# Mutating a minibinder against receptor-type tyrosine-protein phosphatase beta

The surface this binder covered was a patch of beta strands and adjoining loops on a fibronectin type-III domain of human receptor-type tyrosine-protein phosphatase beta. It offered a few hydrophobic side chains among glutamines, lysines and other polar groups. All structures and binding outcomes here were predicted by a model, not measured.

Target sequence: AVKNIHISPNGATDSLTVNWTPGGGDVDSYTVSAFRHSQKVDSQTIPKHVFEHTFHRLEAGEQYQIMIASVSGSLKNQINVVGRTVPASVQGV

Starting binder, 91 residues: SYEPVSPEQRRQIFDALLEFAPALERRIAAGDPNAARIRPLLAQTRRAAENIRRGGESGEIYNNILNIYATADAIDPALDREFNRIFNRHQ

Modelled complex:
Amino acid sequence: AVKNIHISPNGATDSLTVNWTPGGGDVDSYTVSAFRHSQKVDSQTIPKHVFEHTFHRLEAGEQYQIMIASVSGSLKNQINVVGRTVPASVQGV
Amino acid sequence: SYEPVSPEQRRQIFDALLEFAPALERRIAAGDPNAARIRPLLAQTRRAAENIRRGGESGEIYNNILNIYATADAIDPALDREFNRIFNRHQ
Repeated sequence: AVKNIHISPNGATDSLTVNWTPGGGDVDSYTVSAFRHSQKVDSQTIPKHVFEHTFHRLEAGEQYQIMIASVSGSLKNQINVVGRTVPASVQGV
Repeated sequence: SYEPVSPEQRRQIFDALLEFAPALERRIAAGDPNAARIRPLLAQTRRAAENIRRGGESGEIYNNILNIYATADAIDPALDREFNRIFNRHQ
């Protein structure tokens, strides 16, 4: 599984950025997926030399589970982490 | 820490799992080339449904579902998409 996982909205209400380092062994690619309330809302295959991904079009102020899977042939190892988008600004009256 | 799974969400997830299990059975019966890998996924799906029936903790429910998605995708991306489609119907 990948290591040194960091996840942050970087001030955004509608996106989350995750980055990681390889866990070891040969990796063909990564699969990164975002889940809200157990439902997968986005997924992307990431090239083996890329260690960062930003999920877009997320809901503001919401908690997401992020899965990062390392893929090597038919073998797959994954880890799940939690991130949260920034809440939307309150409209003044 | 995980947000709690509401009683309504527990029911929705449970119903999705009970729809997915027969779908996996039909693929096995139809001679899917991945049948040997689908059989453990079917067992996994049934265990996740039973966990909810027994009042399983929210964290267990979330992990079970993410693992089903991961296993389905590893076998055949069409299974991953089918599971997600089933979830959408139960929202």

Each variant was made from, and compared with, the working design, meaning the best one so far.

## N84H

Binder Asn84, in helix 4, hydrogen-bonded to the backbone of target Lys40. When N84H went into the binder, predicted affinity fell sharply. The model could not place the variant reliably, so there were no new contacts to read. A bulkier imidazole ring may have been unable to meet the backbone as the short amide had.

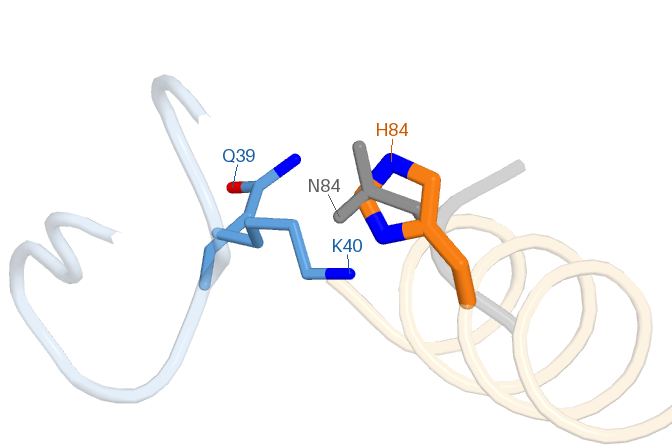
N84H beside target Gln39 and Lys40, with the old side chain gray, the new one orange and target residues blue. Each close-up shows one of several predicted models, with close polar atoms joined by dashes; only those that persist from model to model count as bonds in the text.

## N88A

One turn along helix 4, binder Asn88 hydrogen-bonded to target Gln39. The N88A variant's predicted grip tightened, and it became the working design.

Alanine only grazed Gln39, and binder Tyr62 lost its contact with target Ser38, so the contacts did not explain the gain. Possibly alanine's strong preference for helices was worth more than a hydrogen bond that had to compete with water.

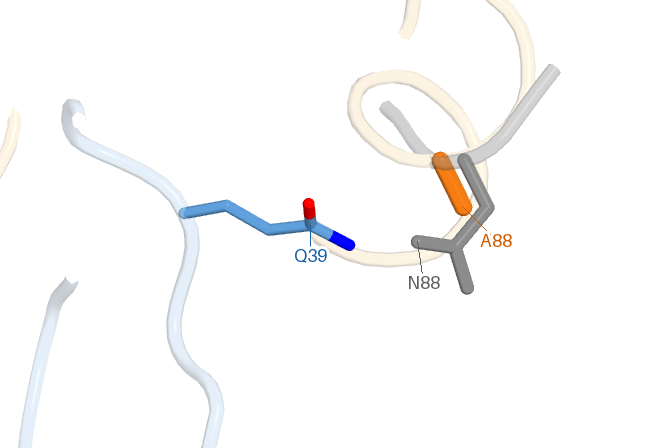
N88A next to target Gln39.

## Q9R and Y69W

Binder Gln9, in helix 1, lay against target His37 and hydrogen-bonded to it. Binder Tyr69, in helix 3, rested on target Phe35 and Lys40 and bonded to the Lys40 backbone. With Q9R and Y69W, the binder was predicted to bind far less strongly. No dependable binding mode emerged. Either larger side chain could have crowded the interface, and this pair alone could not assign the blame.

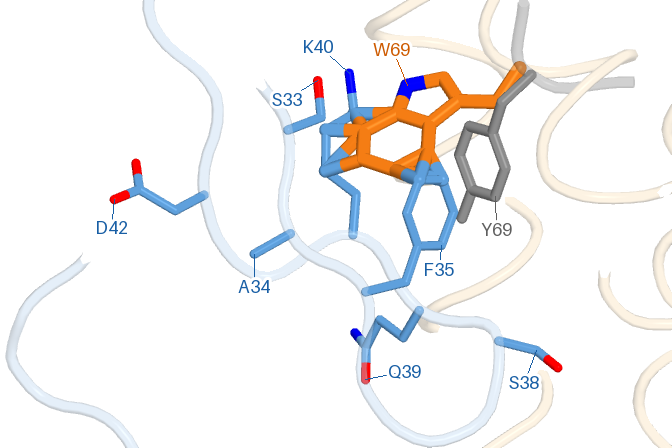
Y69W among target residues including Phe35, Ser38 and Lys40.

## I65F

Binder Ile65, in helix 3, sat against target Ser38. Per the model, binding moved downward after I65F, so isoleucine stayed.

Phenylalanine still touched Ser38, and binder Gln9 and Asn63 gained hydrogen bonds to target Ser38 and Gln78, respectively. However, binder Tyr69 lost its bond to the target Lys40 backbone. The ring may have nudged the helix, giving up a bond worth more than those gained.

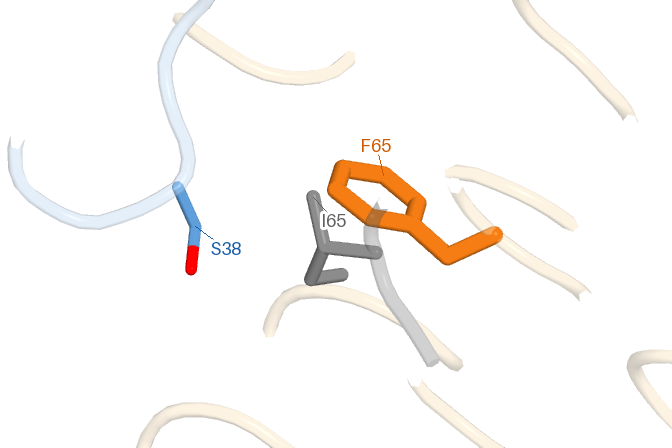
I65F beside target Ser38.

## L66P and D80A

Binder Leu66, in helix 3, nestled against target Phe35 and Asn80, while binder Asp80, in helix 4, formed a salt bridge with target Lys40. With L66P and D80A, predicted engagement faded badly, and the model found no convincing placement. Proline tends to disrupt helices and alanine cannot pair with lysine, so either could have been responsible.

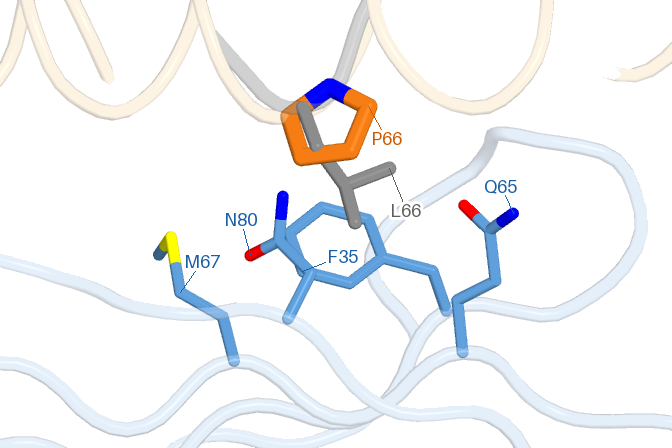
L66P laid onto the earlier design's pose, with target Phe35, Gln65, Met67 and Asn80.

## F87V

Binder Phe87, in helix 4, leaned on target Ser38. Putting in F87V raised predicted affinity greatly, and the mutation joined N88A in the working design.

Valine settled against target Gln39 instead. Binder Tyr69 gained a hydrogen bond to the target Ser38 backbone, binder Gln91 gained one to the target His37 backbone, and binder Asn84 now pressed against target Lys40. The smaller side chain probably let the binder sit closer to this loop.

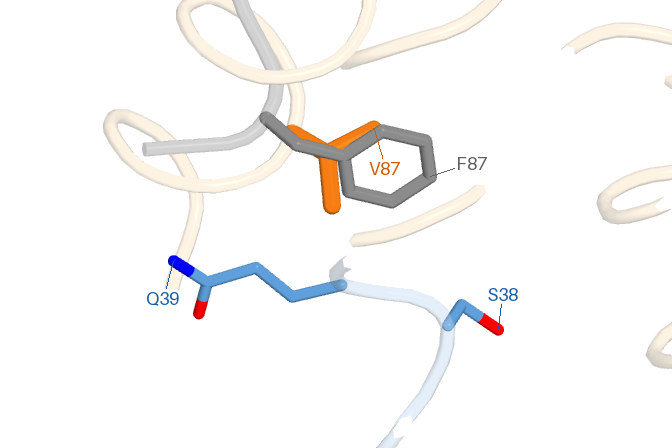
F87V with target Ser38 and Gln39.

## N84E

Binder Asn84 now both touched target Lys40 and bonded to its backbone. The N84E variant's modelled grip loosened, and it was dropped.

Glutamate kept the packing but lost the hydrogen bond, and it made no salt bridge to the lysine. Binder Tyr69 and Gln91 also lost their bonds to the backbone of target Lys40 and His37. New links from binder Glu3 to target Arg36 and binder Asn67 to target Asn80 apparently did not compensate. Asparagine is shorter and, unlike a carboxylate, can donate a hydrogen bond, which may be why it fitted better.

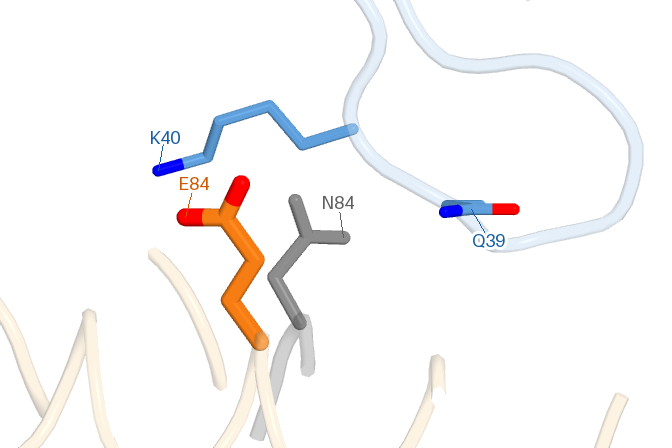
N84E near target Gln39 and Lys40.

## N67H

Binder Asn67, in helix 3, just brushed target Gln78 and Asn80. With N67H, the binder was expected to bind about as strongly, and the working design kept asparagine. Histidine lay against Gln78, and the backbone of binder Ser1 bonded to target Arg84, but neither contact seemed to add much.

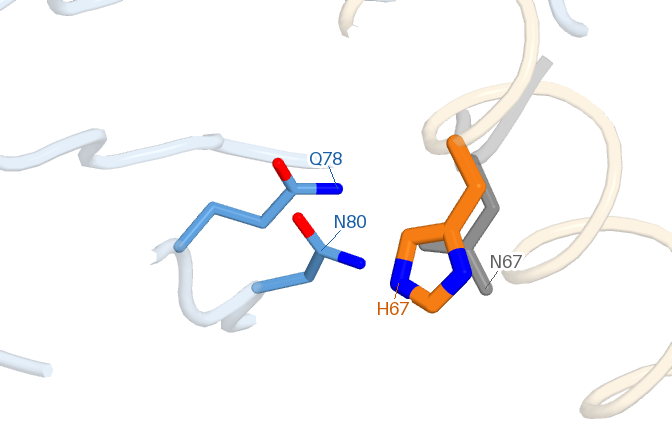
N67H beside target Gln78 and Asn80.

## Q9A

Binder Gln9 hydrogen-bonded to target His37. After Q9A, computed binding moved neither clearly up nor down, and the mutation was not kept. Alanine made no lasting target contact, which suggested that the glutamine's bond was dispensable.

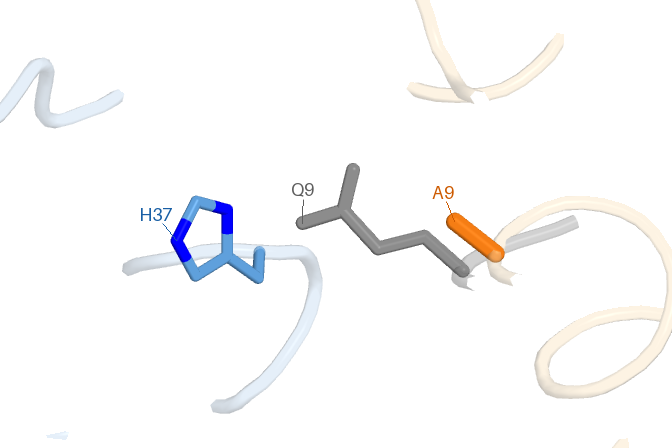
Q9A near target His37.

## Y69E

Binder Tyr69 lay across target Phe35 and Lys40, by now bonding to the backbone of both Ser38 and Lys40. The Y69E variant's predicted engagement faded severely, with no trustworthy pose. Even beside a lysine, a negative charge apparently could not replace the ring and its hydroxyl.

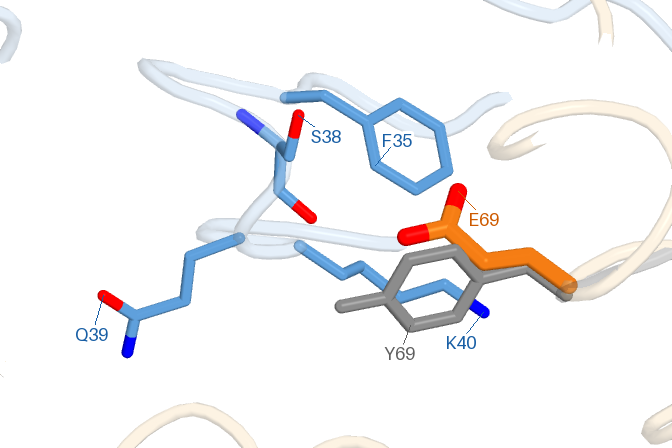
Y69E overlaid on the earlier design's pose, with target Phe35, Ser38, Gln39 and Lys40.

## Y69N and D80R

Binder Tyr69 and Asp80 both held target Lys40, one through packing and a backbone bond, the other through a salt bridge. When Y69N and D80R went in together, predicted affinity fell, and neither was kept.

The binder adopted a different pose. Its Asn69 bonded to target Thr21 and touched Thr21 and Phe51. Its Arg80 lay against target Asn4 and bonded to the backbone of Asn4 and Asn19, as well as the Asn19 side chain. Losing the ring while setting a positive charge near Lys40 plausibly made the original site unattractive, though the two effects were not separated.

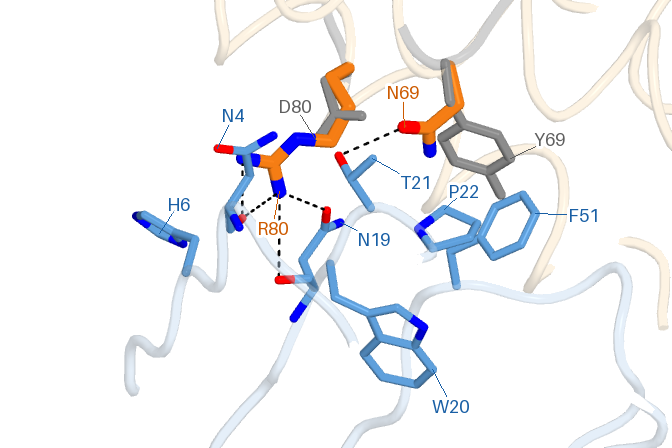
Y69N and D80R with the old binder laid onto the new pose, near target Asn4, Asn19, Thr21 and Phe51.

## Y69M

Y69M put a flexible hydrophobic chain where the binder's tyrosine had met target Phe35, Ser38 and Lys40. The predicted grip loosened drastically, and the placement became uncertain. Methionine has neither a flat ring nor a hydroxyl, so greasiness alone seemed insufficient.

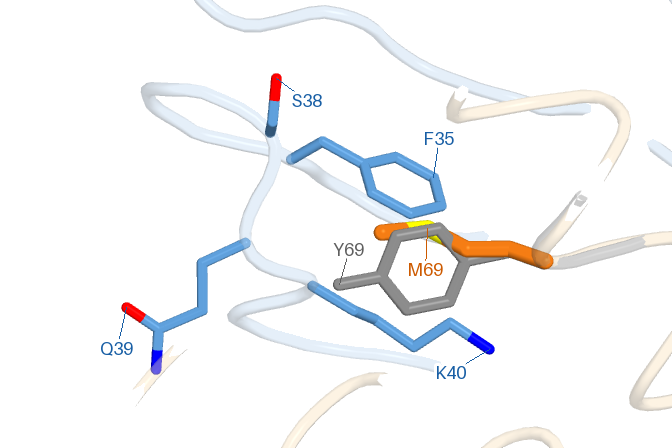
Y69M superimposed on the earlier design's pose, with target Phe35, Ser38, Gln39 and Lys40.

## Y69W

Here Y69W alone replaced the binder ring resting on target Phe35 and Lys40. The variant was predicted to bind much less strongly and had no reliable pose. This mutation was therefore damaging without Q9R, at least in this working design. Tryptophan is aromatic, but it is wider and probably could not put its hydrogen-bond donor where the hydroxyl had been.

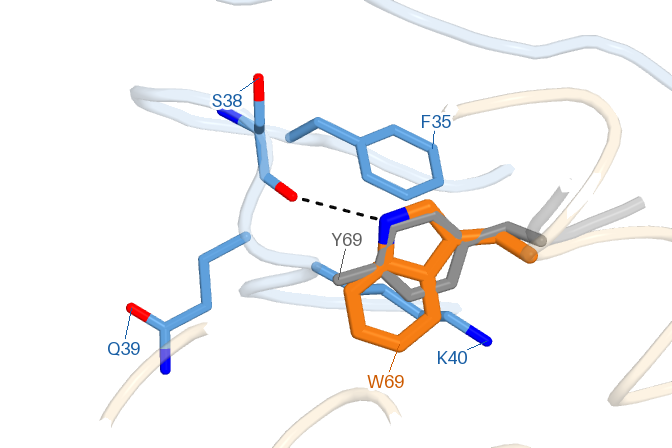
Y69W with target Phe35, Ser38, Gln39 and Lys40.

## E3F

Binder Glu3, in the N-terminal loop, touched target Gln63 and sat near the like charge of target Glu62. Per the model, binding stayed about level after E3F, which was not carried forward.

Phenylalanine kept the Gln63 contact and bonded to it through its own backbone, while binder Ala70 lost contact with target Gln78. Any benefit from removing the repulsion was apparently small or offset.

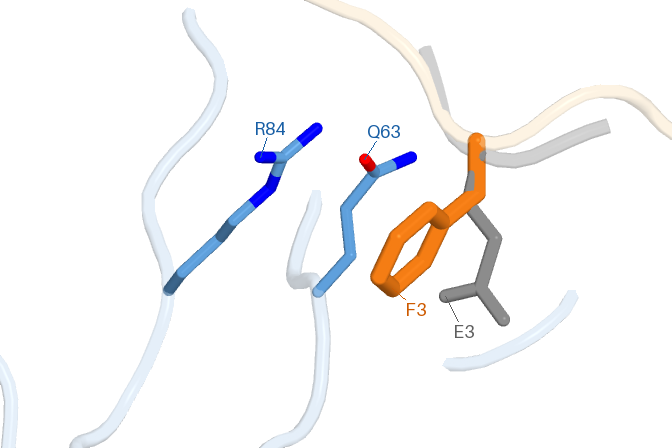
E3F near target Gln63 and Arg84.

## I13N and Y69L

Binder Ile13, in helix 1, rested on target Ser38, whose backbone also bonded to binder Tyr69. With I13N and Y69L, modelled engagement faded steeply, leaving no credible pose. Leucine could not make the tyrosine's hydrogen bonds, a likely cause given the other replacements there, but I13N may have contributed.

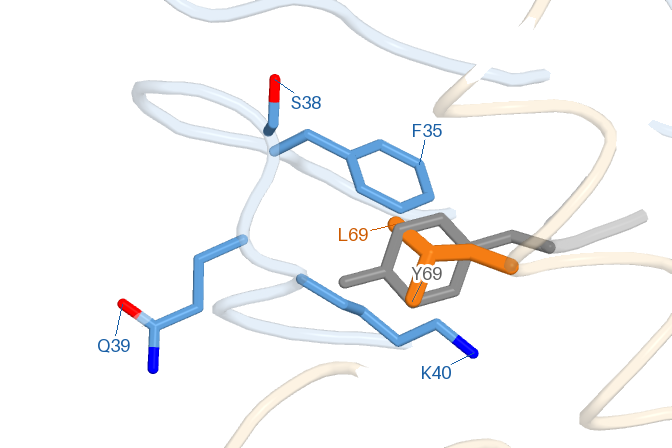
Y69L beside target Phe35, Ser38, Gln39 and Lys40.

## E3D and N51R

Binder Glu3 still lay against target Gln63 near Glu62, while binder Asn51, in helix 2, had no steady contact with the target. When E3D and N51R went in, predicted affinity rose, and both were kept.

Binder Asp3 touched Gln63, bonded to it through its own backbone and formed a salt bridge with target Arg84. The backbone of binder Ser1 also bonded to Arg84. Binder Arg51 found no regular partner on the target. The contacts pointed to a better-placed, shorter acid, but neither mutation was tested alone.

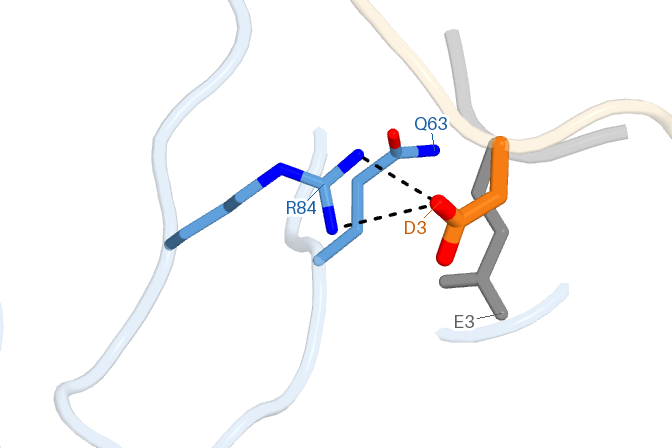
E3D with target Gln63 and Arg84.

## The design with E3D, N51R, F87V and N88A

The best design overall carried these four mutations and was predicted to bind far better than the start, with a confidently modelled interface.

Final sequence: SYDPVSPEQRRQIFDALLEFAPALERRIAAGDPNAARIRPLLAQTRRAAERIRRGGESGEIYNNILNIYATADAIDPALDREFNRIVARHQ

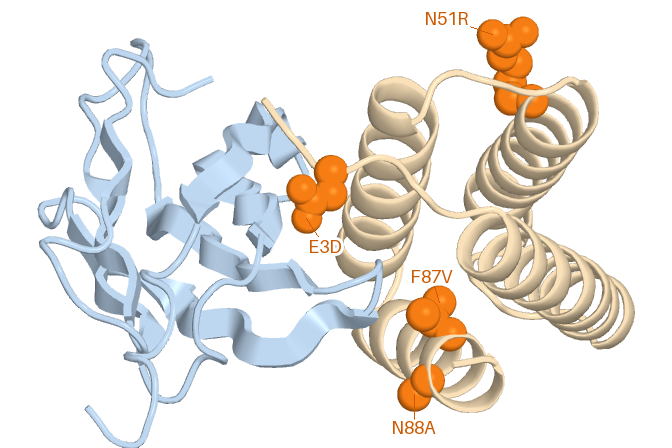
The whole final complex, with the target pale blue, the binder pale orange and side chains that differ from the start as orange spheres.

## What this target wanted

The predictions favored a binder that hydrogen-bonded to the target backbone from His37 to Lys40 while covering Phe35. Binder Tyr69 did both, and every variant replacing it fared worse. At binder position 84, asparagine beat histidine and glutamate. Nearby, smaller side chains were preferred: valine at 87, alanine at 88 and isoleucine over phenylalanine at 65.

Binder Leu66 against target Phe35 and binder Asp80 opposite target Lys40 looked worth keeping, although they were changed only in pairs. The same caution applied to binder Asp3 near target Arg84. Binder positions 9 and 67 tolerated the single mutations tried.

The predictions argued against adding bulk beside the target's Ser38 loop, against trading its neighboring backbone bonds for scattered contacts elsewhere and, less certainly, against proline in helix 3 or a positive charge facing target Lys40.